Mutational Analysis of a Minibinder for a BadM/Rrf2 Family Regulator

The target is a BadM/Rrf2 family transcriptional regulator from Acuticoccus.

Target sequence: MLSMRFTDQTRYALRVLTYCAERHPNLVQVSAIAADTHLTEYTIYKLLKIATKEGIVASTRGRGGGIRLARDPHEITVGSVIRMFEPRFRECAPASLMRAQDARASDAEVRLDSALGAGIRAVLDTYDAITLIDLAGGEAHAGGDRDAKETGPSA

Starting binder sequence: MKRQEKVIKFLDDLEKILNQFFAKLERELEEFASSLEKNFKYVEKLFKKFFKEFRKETLKALKKFKR

Here is the predicted structure of the unmutated complex.
């Protein structure tokens, strides 16, 4: 049976994107992400390269530059991040999950592959109920009436 | 740091839920192996039921995390 475990890449991506969501729409620096997450800058740059290609982060060059989410964090889901960062889901149609080679697959193998594909979609649909705002601990209001002046940035 | 610790725990909880349901599914399939070869309608019903339960448990964990 195929493993459905989170890869390290997916876990790291969710943690980095949560940091960005906490501070959205402000720019954050990679060094600050590294300090807070304890991930190397090399790892973070690799994740951000994918995230930029997928259109969920934007970077600003130069002095005072940084990273921020390019989409509303209420619309970025755990399921969507998994689809972006898990290689199996990027290249897979449901039929290819069997690893059965080919045109010789029996009728039973085709039906089992179809059922497994539907199950994977159901898992991803479930994770689509979890947003980056949920992970960040914020309320669902974009830009919000909630002022951060009350507590400051960290305890 | 403190948000990161909470997120790490939440992701661990999600992974536990996922692993528990895969372990259950694998056990159920092994127990029904001989009947599964002839009755894939039953296999489809099992998958649907298990992934419904997976969704329920995941959403319960999300509610707890958001409180």
């Amino acid at each position: 049976m195929l493993s459905m475990r989170f890869t390290d890449q997916t876990r790291y991506a969710l943690r980095v994107l949560t940091y960005c969501a906490e501070r959205h729409p402000n720019l954050v620096q990679v060094s600050a992400i590294a300090a807070d997450t304890h991930l190397t800058e090399y790892t973070i740059y690799k994740l951000l390269k994918i995230a930029t290609k997928e259109g969920i982060v934007a970077s600003t060059r130069g002095r005072g530059g940084g990273i921020r989410l390019a989409r509303d964090p209420h619309e970025i889901t755990v399921g969507s991040v998994i689809r972006m960062f898990e290689p199996r889901f990027r290249e897979c149609a449901p039929a290819s999950l069997m690893r059965a080679q080919d045109a010789r697959a029996s009728d039973a193998e085709v039906r089992l592959d179809s059922a497994l594909g539907a199950g994977i979609r159901a898992v991803l649909d479930t994770y689509d109920a979890i947003t980056l705002i949920d992970l960040a601990g914020g309320e669902a209001h974009a830009g919000g009436d909630r002022d951060a002046k009350e507590t400051g940035p960290s305890a | 740091m403190k948000r990161q610790e909470k997120v790490i725990k939440f992701l661990d909880d999600l992974e536990k839920i996922l692993n528990q349901f895969f372990a259950k599914l694998e056990r159920e399939l092994e127990e029904f192996a001989s009947s599964l070869e002839k009755n894939f309608k039953y296999v489809e019903k099992l998958f649907k039921k298990f992934f419904k339960e997976f969704r329920k448990e995941t959403l319960k964990a999300l509610k707890k995390f958001k409180r």

All structures and binding outcomes described here are computational predictions rather than measurements.

The first variant, F10V, is predicted to diminish binding relative to the starting sequence, which remains the working design. The mutation replaces an aromatic ring in the binder's first helix with a small, branched side chain. Neither sequence can be placed reliably on the target, so no particular contact accounts for the decline.

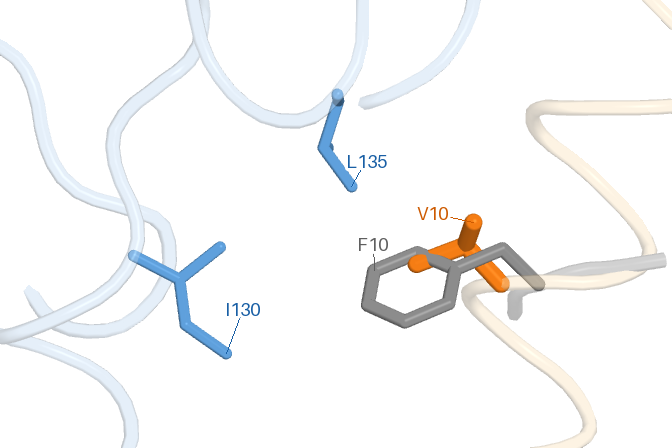
F10V with target Ile130 and Leu135; in the close-ups, the old side chain is gray, the new one orange and the target's residues blue. Each close-up shows one of several predicted models, with close polar atoms joined by dashes; a bond that most other predictions lack is treated as absent in the text.

M1Q/R3H leaves predicted binding essentially unchanged and is not retained. Glutamine makes the binder's N-terminal residue more polar, and histidine removes most of the positive charge at position 3 in the first helix, but the binder's placement stays uncertain.

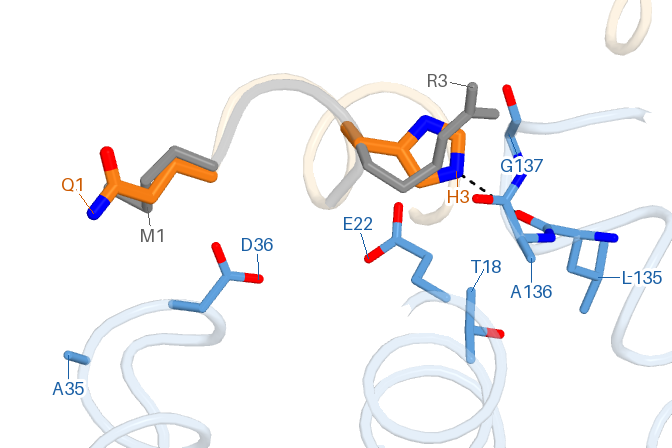
M1Q/R3H with target residues including Thr18, Glu22, Leu135 and Ala136.

With L18A, predicted binding again holds about level. Cutting this first-helix leucine back to a methyl group removes hydrophobic bulk without giving the binder a defined position, and Leu18 stays.

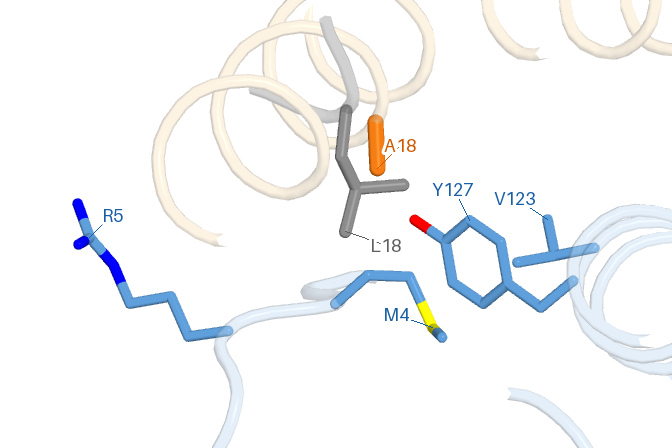
L18A with target Met4, Arg5, Val123 and Tyr127.

The variant R55H makes no appreciable difference to predicted binding and is set aside. It exchanges a long, charged side chain in the binder's second helix for a shorter, mostly neutral ring, with no dependable contacts to compare.

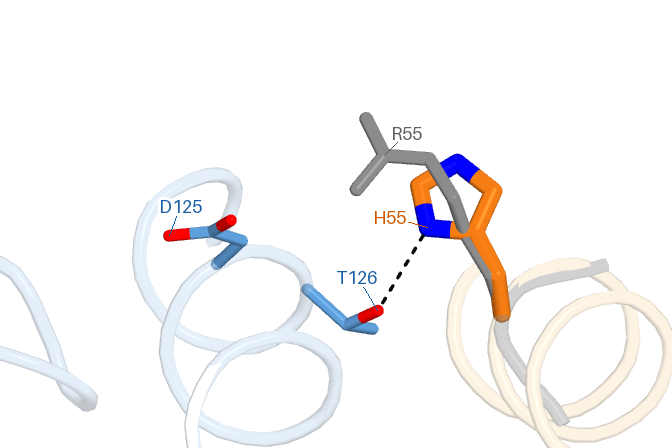
R55H with target Asp125 and Thr126.

L11A/K66I is predicted to diminish binding, and both mutations are discarded. One shrinks a hydrophobic residue in the first helix, while the other removes a charge near the end of the second. With the complex still unresolved, the loss cannot be traced to either.

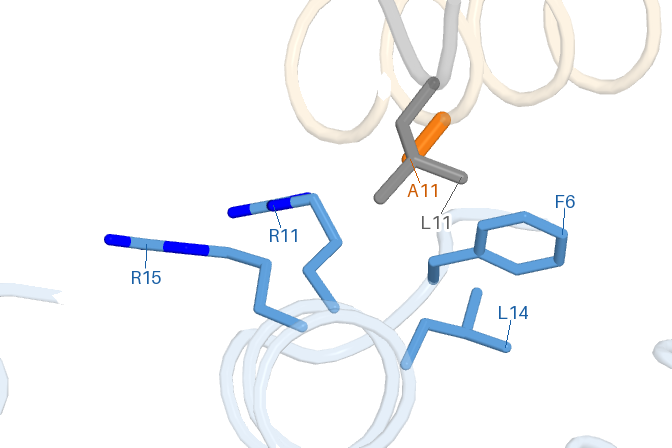
L11A with target Phe6, Arg11, Leu14 and Arg15.

For K2V, the binding prediction hardly moves. A small hydrophobic residue in place of the lysine in the binder's N-terminal loop does not settle how the proteins meet, and Lys2 is kept.

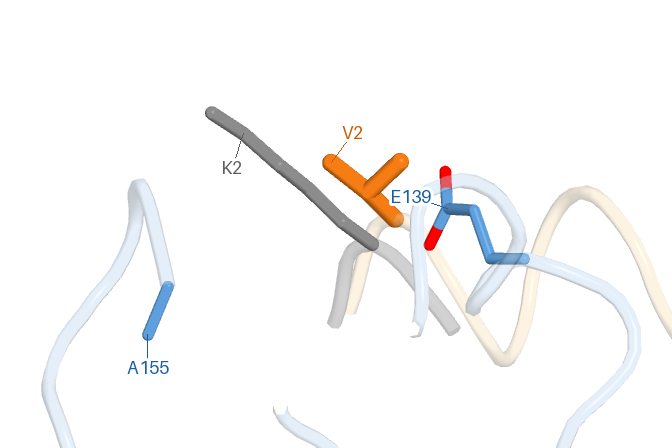
K2V with target Glu139 and Ala155.

E15D is likewise neutral for predicted binding and is not adopted. It preserves a negative charge on the first helix while shortening its reach by a methylene group, and the binder's orientation remains undetermined.

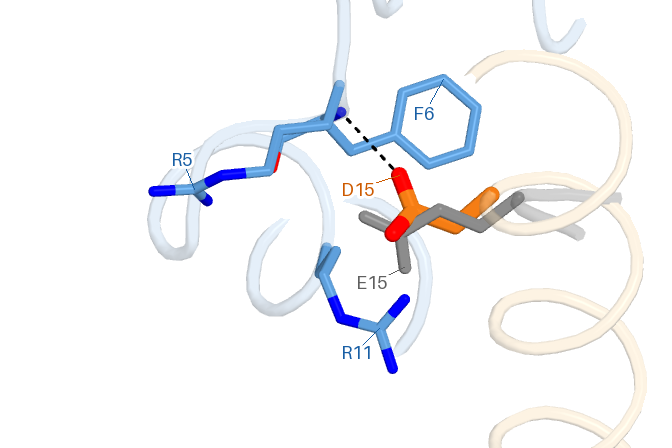
E15D with target Arg5, Phe6 and Arg11.

The mutation V43I leaves predicted binding much as it was. This conservative enlargement of a branched residue in the second helix yields no credible interface, so the starting sequence stands.

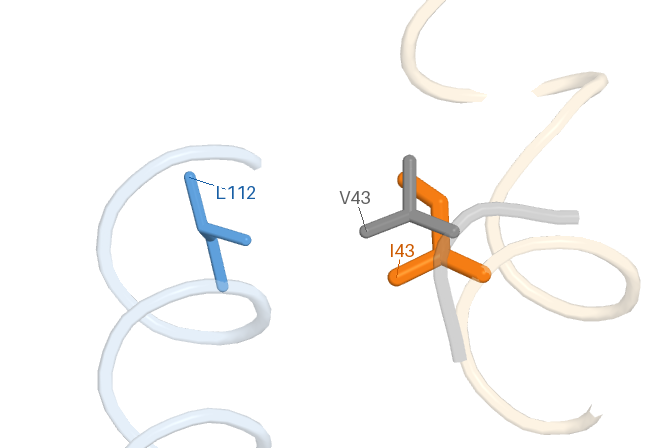
V43I with target Leu112.

Q4E/L11I has little effect on predicted binding and is dropped. Both mutations lie in the first helix, one adding a negative charge and the other moving a hydrophobic branch closer to the backbone. The binder still has no consistent place on the target.

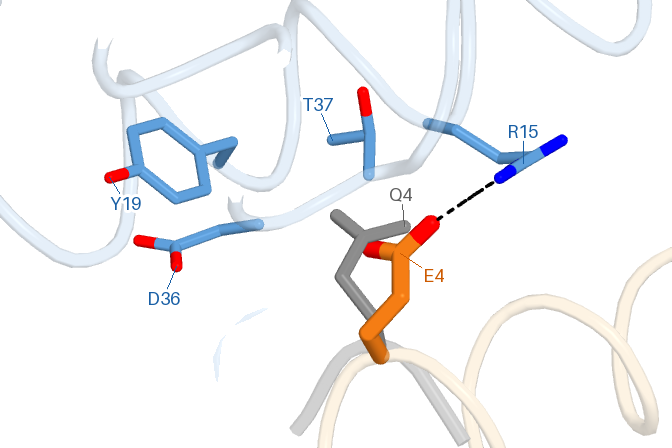
Q4E with target Arg15, Tyr19, Asp36 and Thr37.

Predicted binding is also about the same with L11F/F47Y, which is not carried forward. The pair adds an aromatic ring to the first helix and a hydroxyl group to the second. Without a trustworthy complex, this says little about what either position prefers.

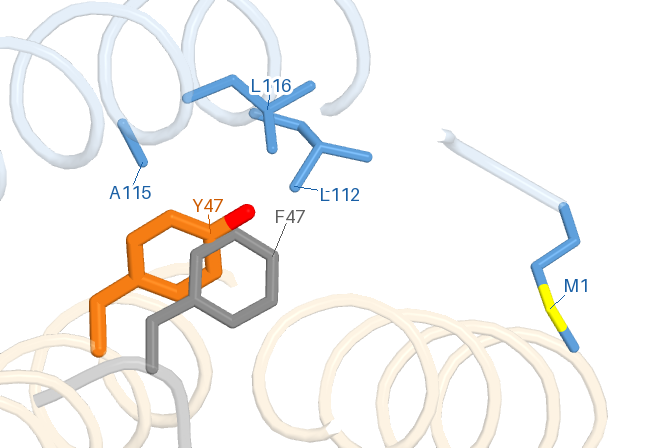
F47Y with target Met1, Leu112, Ala115 and Leu116.

F40D is predicted to boost binding greatly, and this variant becomes the working design. The binder now takes up a well-defined position, in which Asp40, on its second helix, forms a salt bridge with the helical target residue Arg111. Phenylalanine has no charge with which to make that pairing. A plausible inference is that the carboxylate helps fix the binder in one register, allowing its hydrophobic residues to settle against the target, although removal of the bulky ring may also contribute.

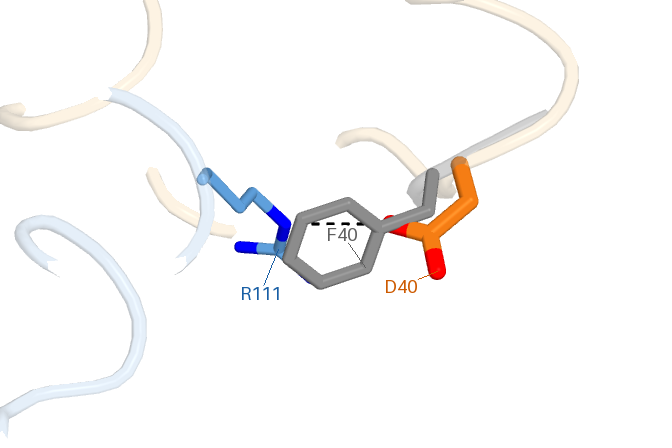
F40D with target Arg111, the old binder being superimposed on the new pose.

Made on this background, N19D leaves predicted binding roughly unchanged and is not kept. Asn19, in the binder's first helix, only grazes target Met4 and Arg5, and the aspartate grazes Arg5 alone. Elsewhere, binder Leu25 comes to rest against target Leu116. The new charge forms no salt bridge, which suggests that an acid gains little from mere proximity to an arginine.

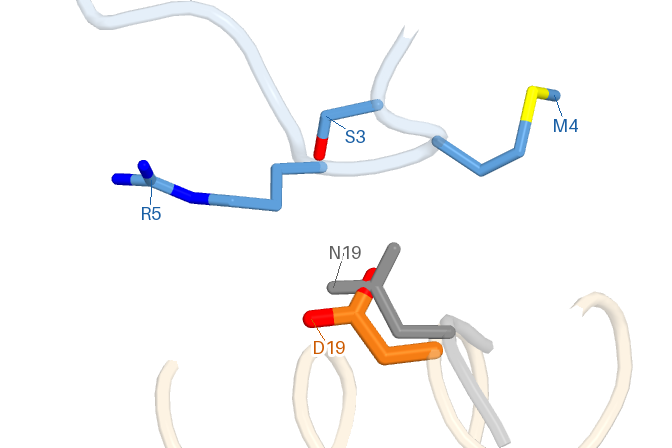
N19D with target Ser3, Met4 and Arg5.

L18R/R67A is predicted to boost binding, and both mutations join F40D in the working design. Leu18, in the binder's first helix, lay against target Met4 and Val123. Arg18 keeps those contacts, extends to target Phe6 and Tyr127, and forms hydrogen bonds with the Met4 backbone and with Tyr127. Arginine seems suited to this site because its aliphatic stem can stand in for leucine while its guanidinium group reaches polar atoms, linking the target's N-terminal loop to one of its helices. The binder's terminal residue 67 has no lasting contact as either arginine or alanine.

The surrounding interface adjusts as well. Binder Phe22 and Phe32 gain contacts with target Ser3 and Arg111, respectively, while binder Leu11, Leu14 and Glu15 lose theirs with target Arg11, Phe6 and Arg5. The new interactions at position 18 offer a reasonable explanation, but the gain belongs to the pair, since neither mutation is tested alone.

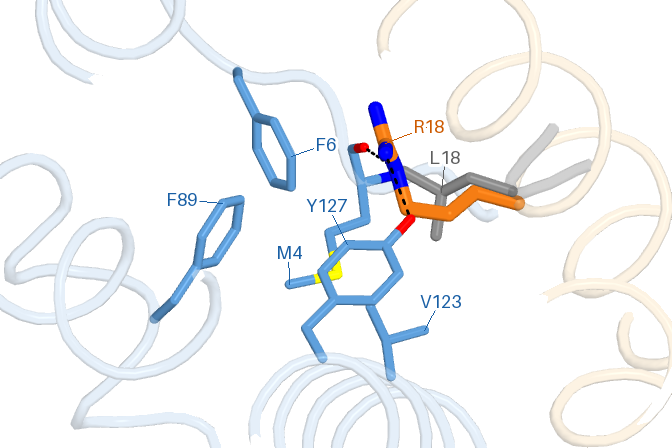
L18R with target Met4, Phe6, Phe89, Val123 and Tyr127.

The variant R55E/F65L is predicted to diminish binding sharply and is rejected. Both positions are in the binder's second helix. Arg55 rests against target Thr126, which the glutamate only brushes, whereas Leu65 preserves the contact of Phe65 with target Leu135. Farther away, binder Phe22 loses target Leu2 and Ser3, and binder Glu26 no longer packs against Leu2. Binder Phe47 picks up target Ala118 and Gly119, and binder Leu11 regains target Arg11, but these gains evidently do not compensate. The charge reversal, the smaller hydrophobic residue or both may shift the binder and loosen its hold on the target's N-terminal loop.

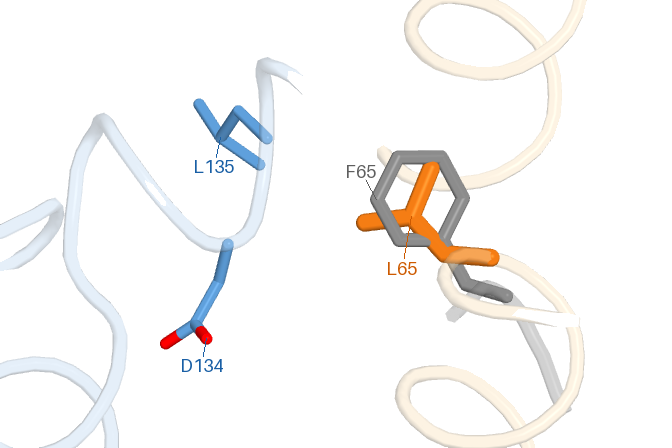
F65L with target Asp134 and Leu135.

Binding is predicted to diminish with E26I/F65A, so the working design is unchanged. Glu26, in the binder's first helix, lies against target Met1 and Leu2 and hydrogen bonds to their backbone. Isoleucine has no polar side-chain atoms for these bonds and contacts target Leu116 instead. Ala65 appears too short to reach target Leu135, and binder Arg18 loses both Phe6 and Tyr127 on the target, including the hydrogen bond to the latter. Binder Val7 gains target Arg15 and Thr18, and binder Leu11 meets target Arg11. Because each mutation gives up an interaction, either could underlie the decline.

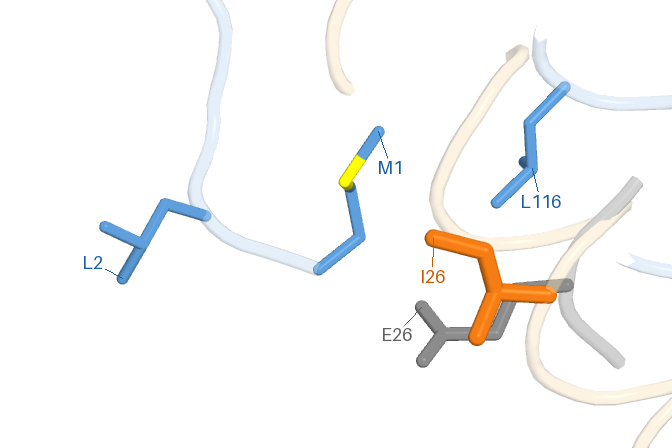
E26I with target Met1, Leu2 and Leu116.

L25F/L29F, which enlarges two leucines a turn apart on the first helix, is predicted to diminish binding and is not retained. Leu25 makes only glancing contact with target Leu2, Ala115 and Gly119, while Phe25 sits firmly against Ala115 and Leu116. Leu29 spans target Arg111, Leu112 and Ala115, but Phe29 keeps only Leu112. Although binder Phe47 gains target Ala118, binder Phe21 separates from target Gly119 and Val123, and binder Phe22 from target Leu2. The added bulk may hold the first helix away from the target, though this variant cannot distinguish the roles of the two rings.

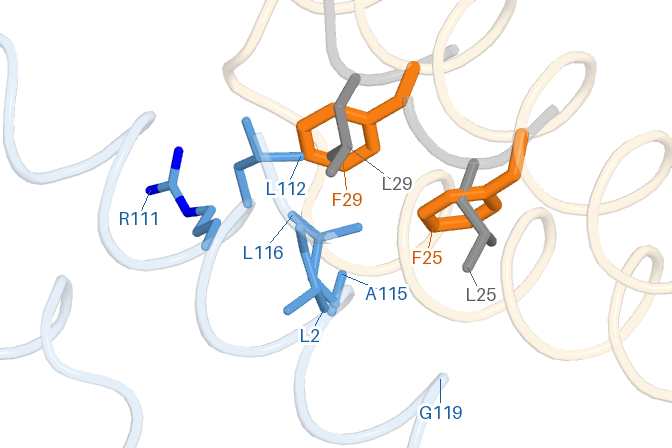
L25F/L29F with target Leu2, Arg111, Leu112, Ala115, Leu116 and Gly119.

The single mutation F21H is predicted to diminish binding, and Phe21 is kept. This first-helix residue covers target Gly119 and Val123, whereas histidine makes no persistent contact. Binder Phe22 and Phe51 also lose target Ser3 and Ala118, respectively, while binder Leu29 and Phe47 gain target Leu116 and Ala118. Glycine leaves a shallow hollow on a helix, and beside a valine this probably suits a large nonpolar ring better than a smaller, polar imidazole that is costly to strip of water.

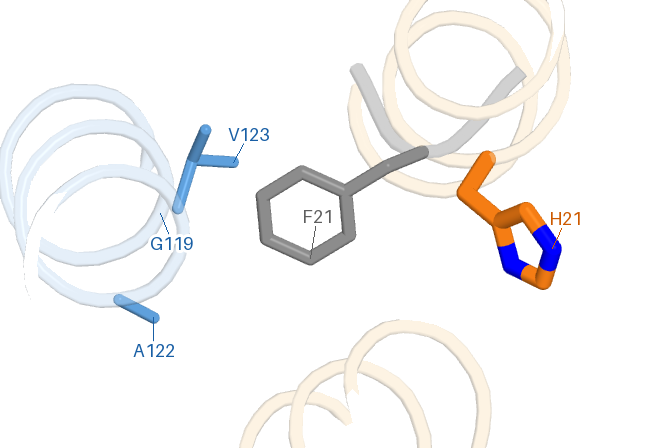
F21H with target Gly119, Ala122 and Val123.

For I8L/F54L, the prediction is diminished binding, and neither mutation is adopted. Binder position 8, in the first helix, contacts target Arg15 with either side chain. In the second helix, Phe54 lies across target Val123, Thr126 and Tyr127, while Leu54 reaches only Ala122 and Val123. Binder Arg18 loses its packing and hydrogen bond with Tyr127, and binder Phe22 loses target Ser3. In exchange, binder Leu14 gains a backbone hydrogen bond to target Tyr127 and a contact with target Ile130, and binder Leu11 meets target Arg11. The rearrangement suggests that the ring at 54 helps organize the interface around Tyr127, but a contribution from I8L cannot be excluded.

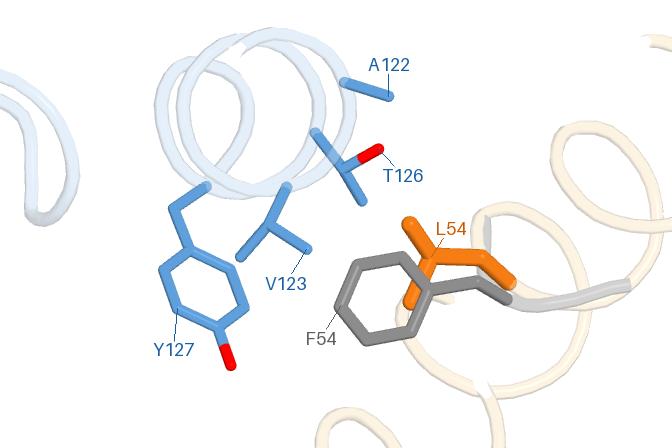
F54L with target Ala122, Val123, Thr126 and Tyr127.

L25F on its own is predicted to diminish binding, and the working design keeps Leu25. The ring trades the leucine's light contacts for packing against target Leu116, and binder Phe47 gains target Ala118 and Gly119. However, binder Phe22 loses target Ser3, and binder Phe21 again leaves target Gly119 and Val123. The loss at Phe21 occurs in both variants containing Phe25, so it does not require L29F. The likely explanation is that a larger residue at 25 improves its own contact by displacing a more useful neighbor.

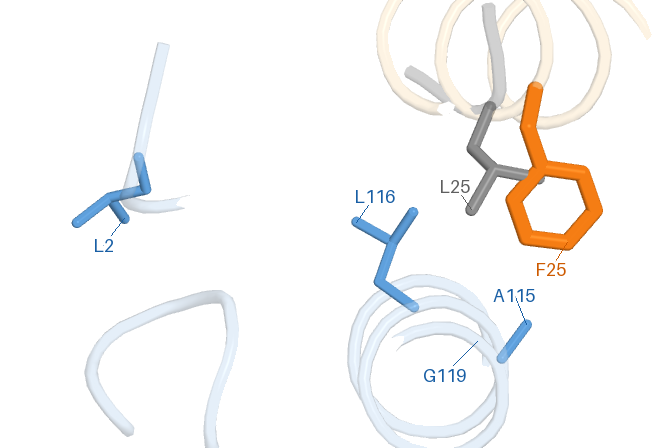
L25F with target Leu2, Ala115, Leu116 and Gly119.

The best design overall carries L18R/F40D/R67A. It is predicted to bind far better than the starting sequence, and its interface is modelled with confidence.

Final binder sequence: MKRQEKVIKFLDDLEKIRNQFFAKLERELEEFASSLEKNDKYVEKLFKKFFKEFRKETLKALKKFKA

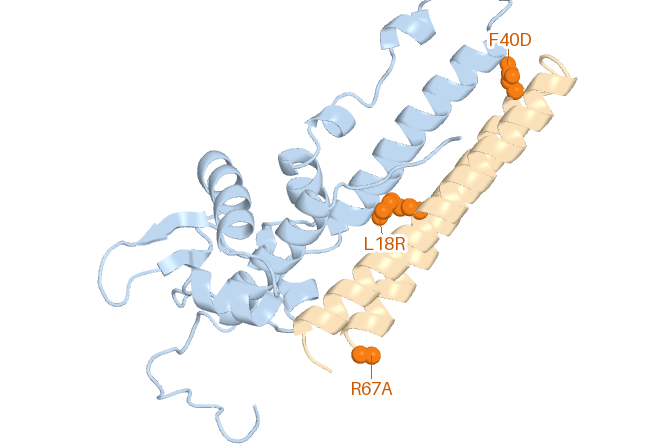
The whole final complex, with the target in pale blue, the binder in pale orange and the side chains that differ from the start as orange spheres.

Taken together, the predictions favor a largely hydrophobic binder face along the target helix from Arg111 to Tyr127, held in register by well-placed polar groups. The clearest preference is for an acidic residue at binder position 40, opposite target Arg111. At the target's N-terminal loop, the best design uses Arg18 to reach the Met4 backbone and Tyr127, and Glu26 to bond with the backbone of Met1 and Leu2, although the evidence for both comes from paired mutations. Between them, binder Phe22 lies against both the loop and the helix.

Large nonpolar rings appear to suit the target's Gly119, Val123 and Tyr127 region, with direct support for binder Phe21 and less certain support for Phe54. Binder Phe47 and Phe51 cover the nearby alanines, Leu29 contacts target Leu112, and Phe10, Leu62 and Phe65 extend the packing to target Ile130 and Leu135. Salt bridges from binder Asp12 and Glu15 to target Arg11, and from binder Lys66 to target Asp134, complete the modelled interface, though their individual value is not established.

The predictions argue against histidine at binder position 21 and against enlarging Leu25 to phenylalanine. More tentatively, they discourage reversing the charge of Arg55, making Glu26 hydrophobic, or shrinking Phe54 or Phe65. On this target, added contact appears unhelpful when it comes at the expense of the packing around Gly119 and Val123 or the hold on the N-terminal loop.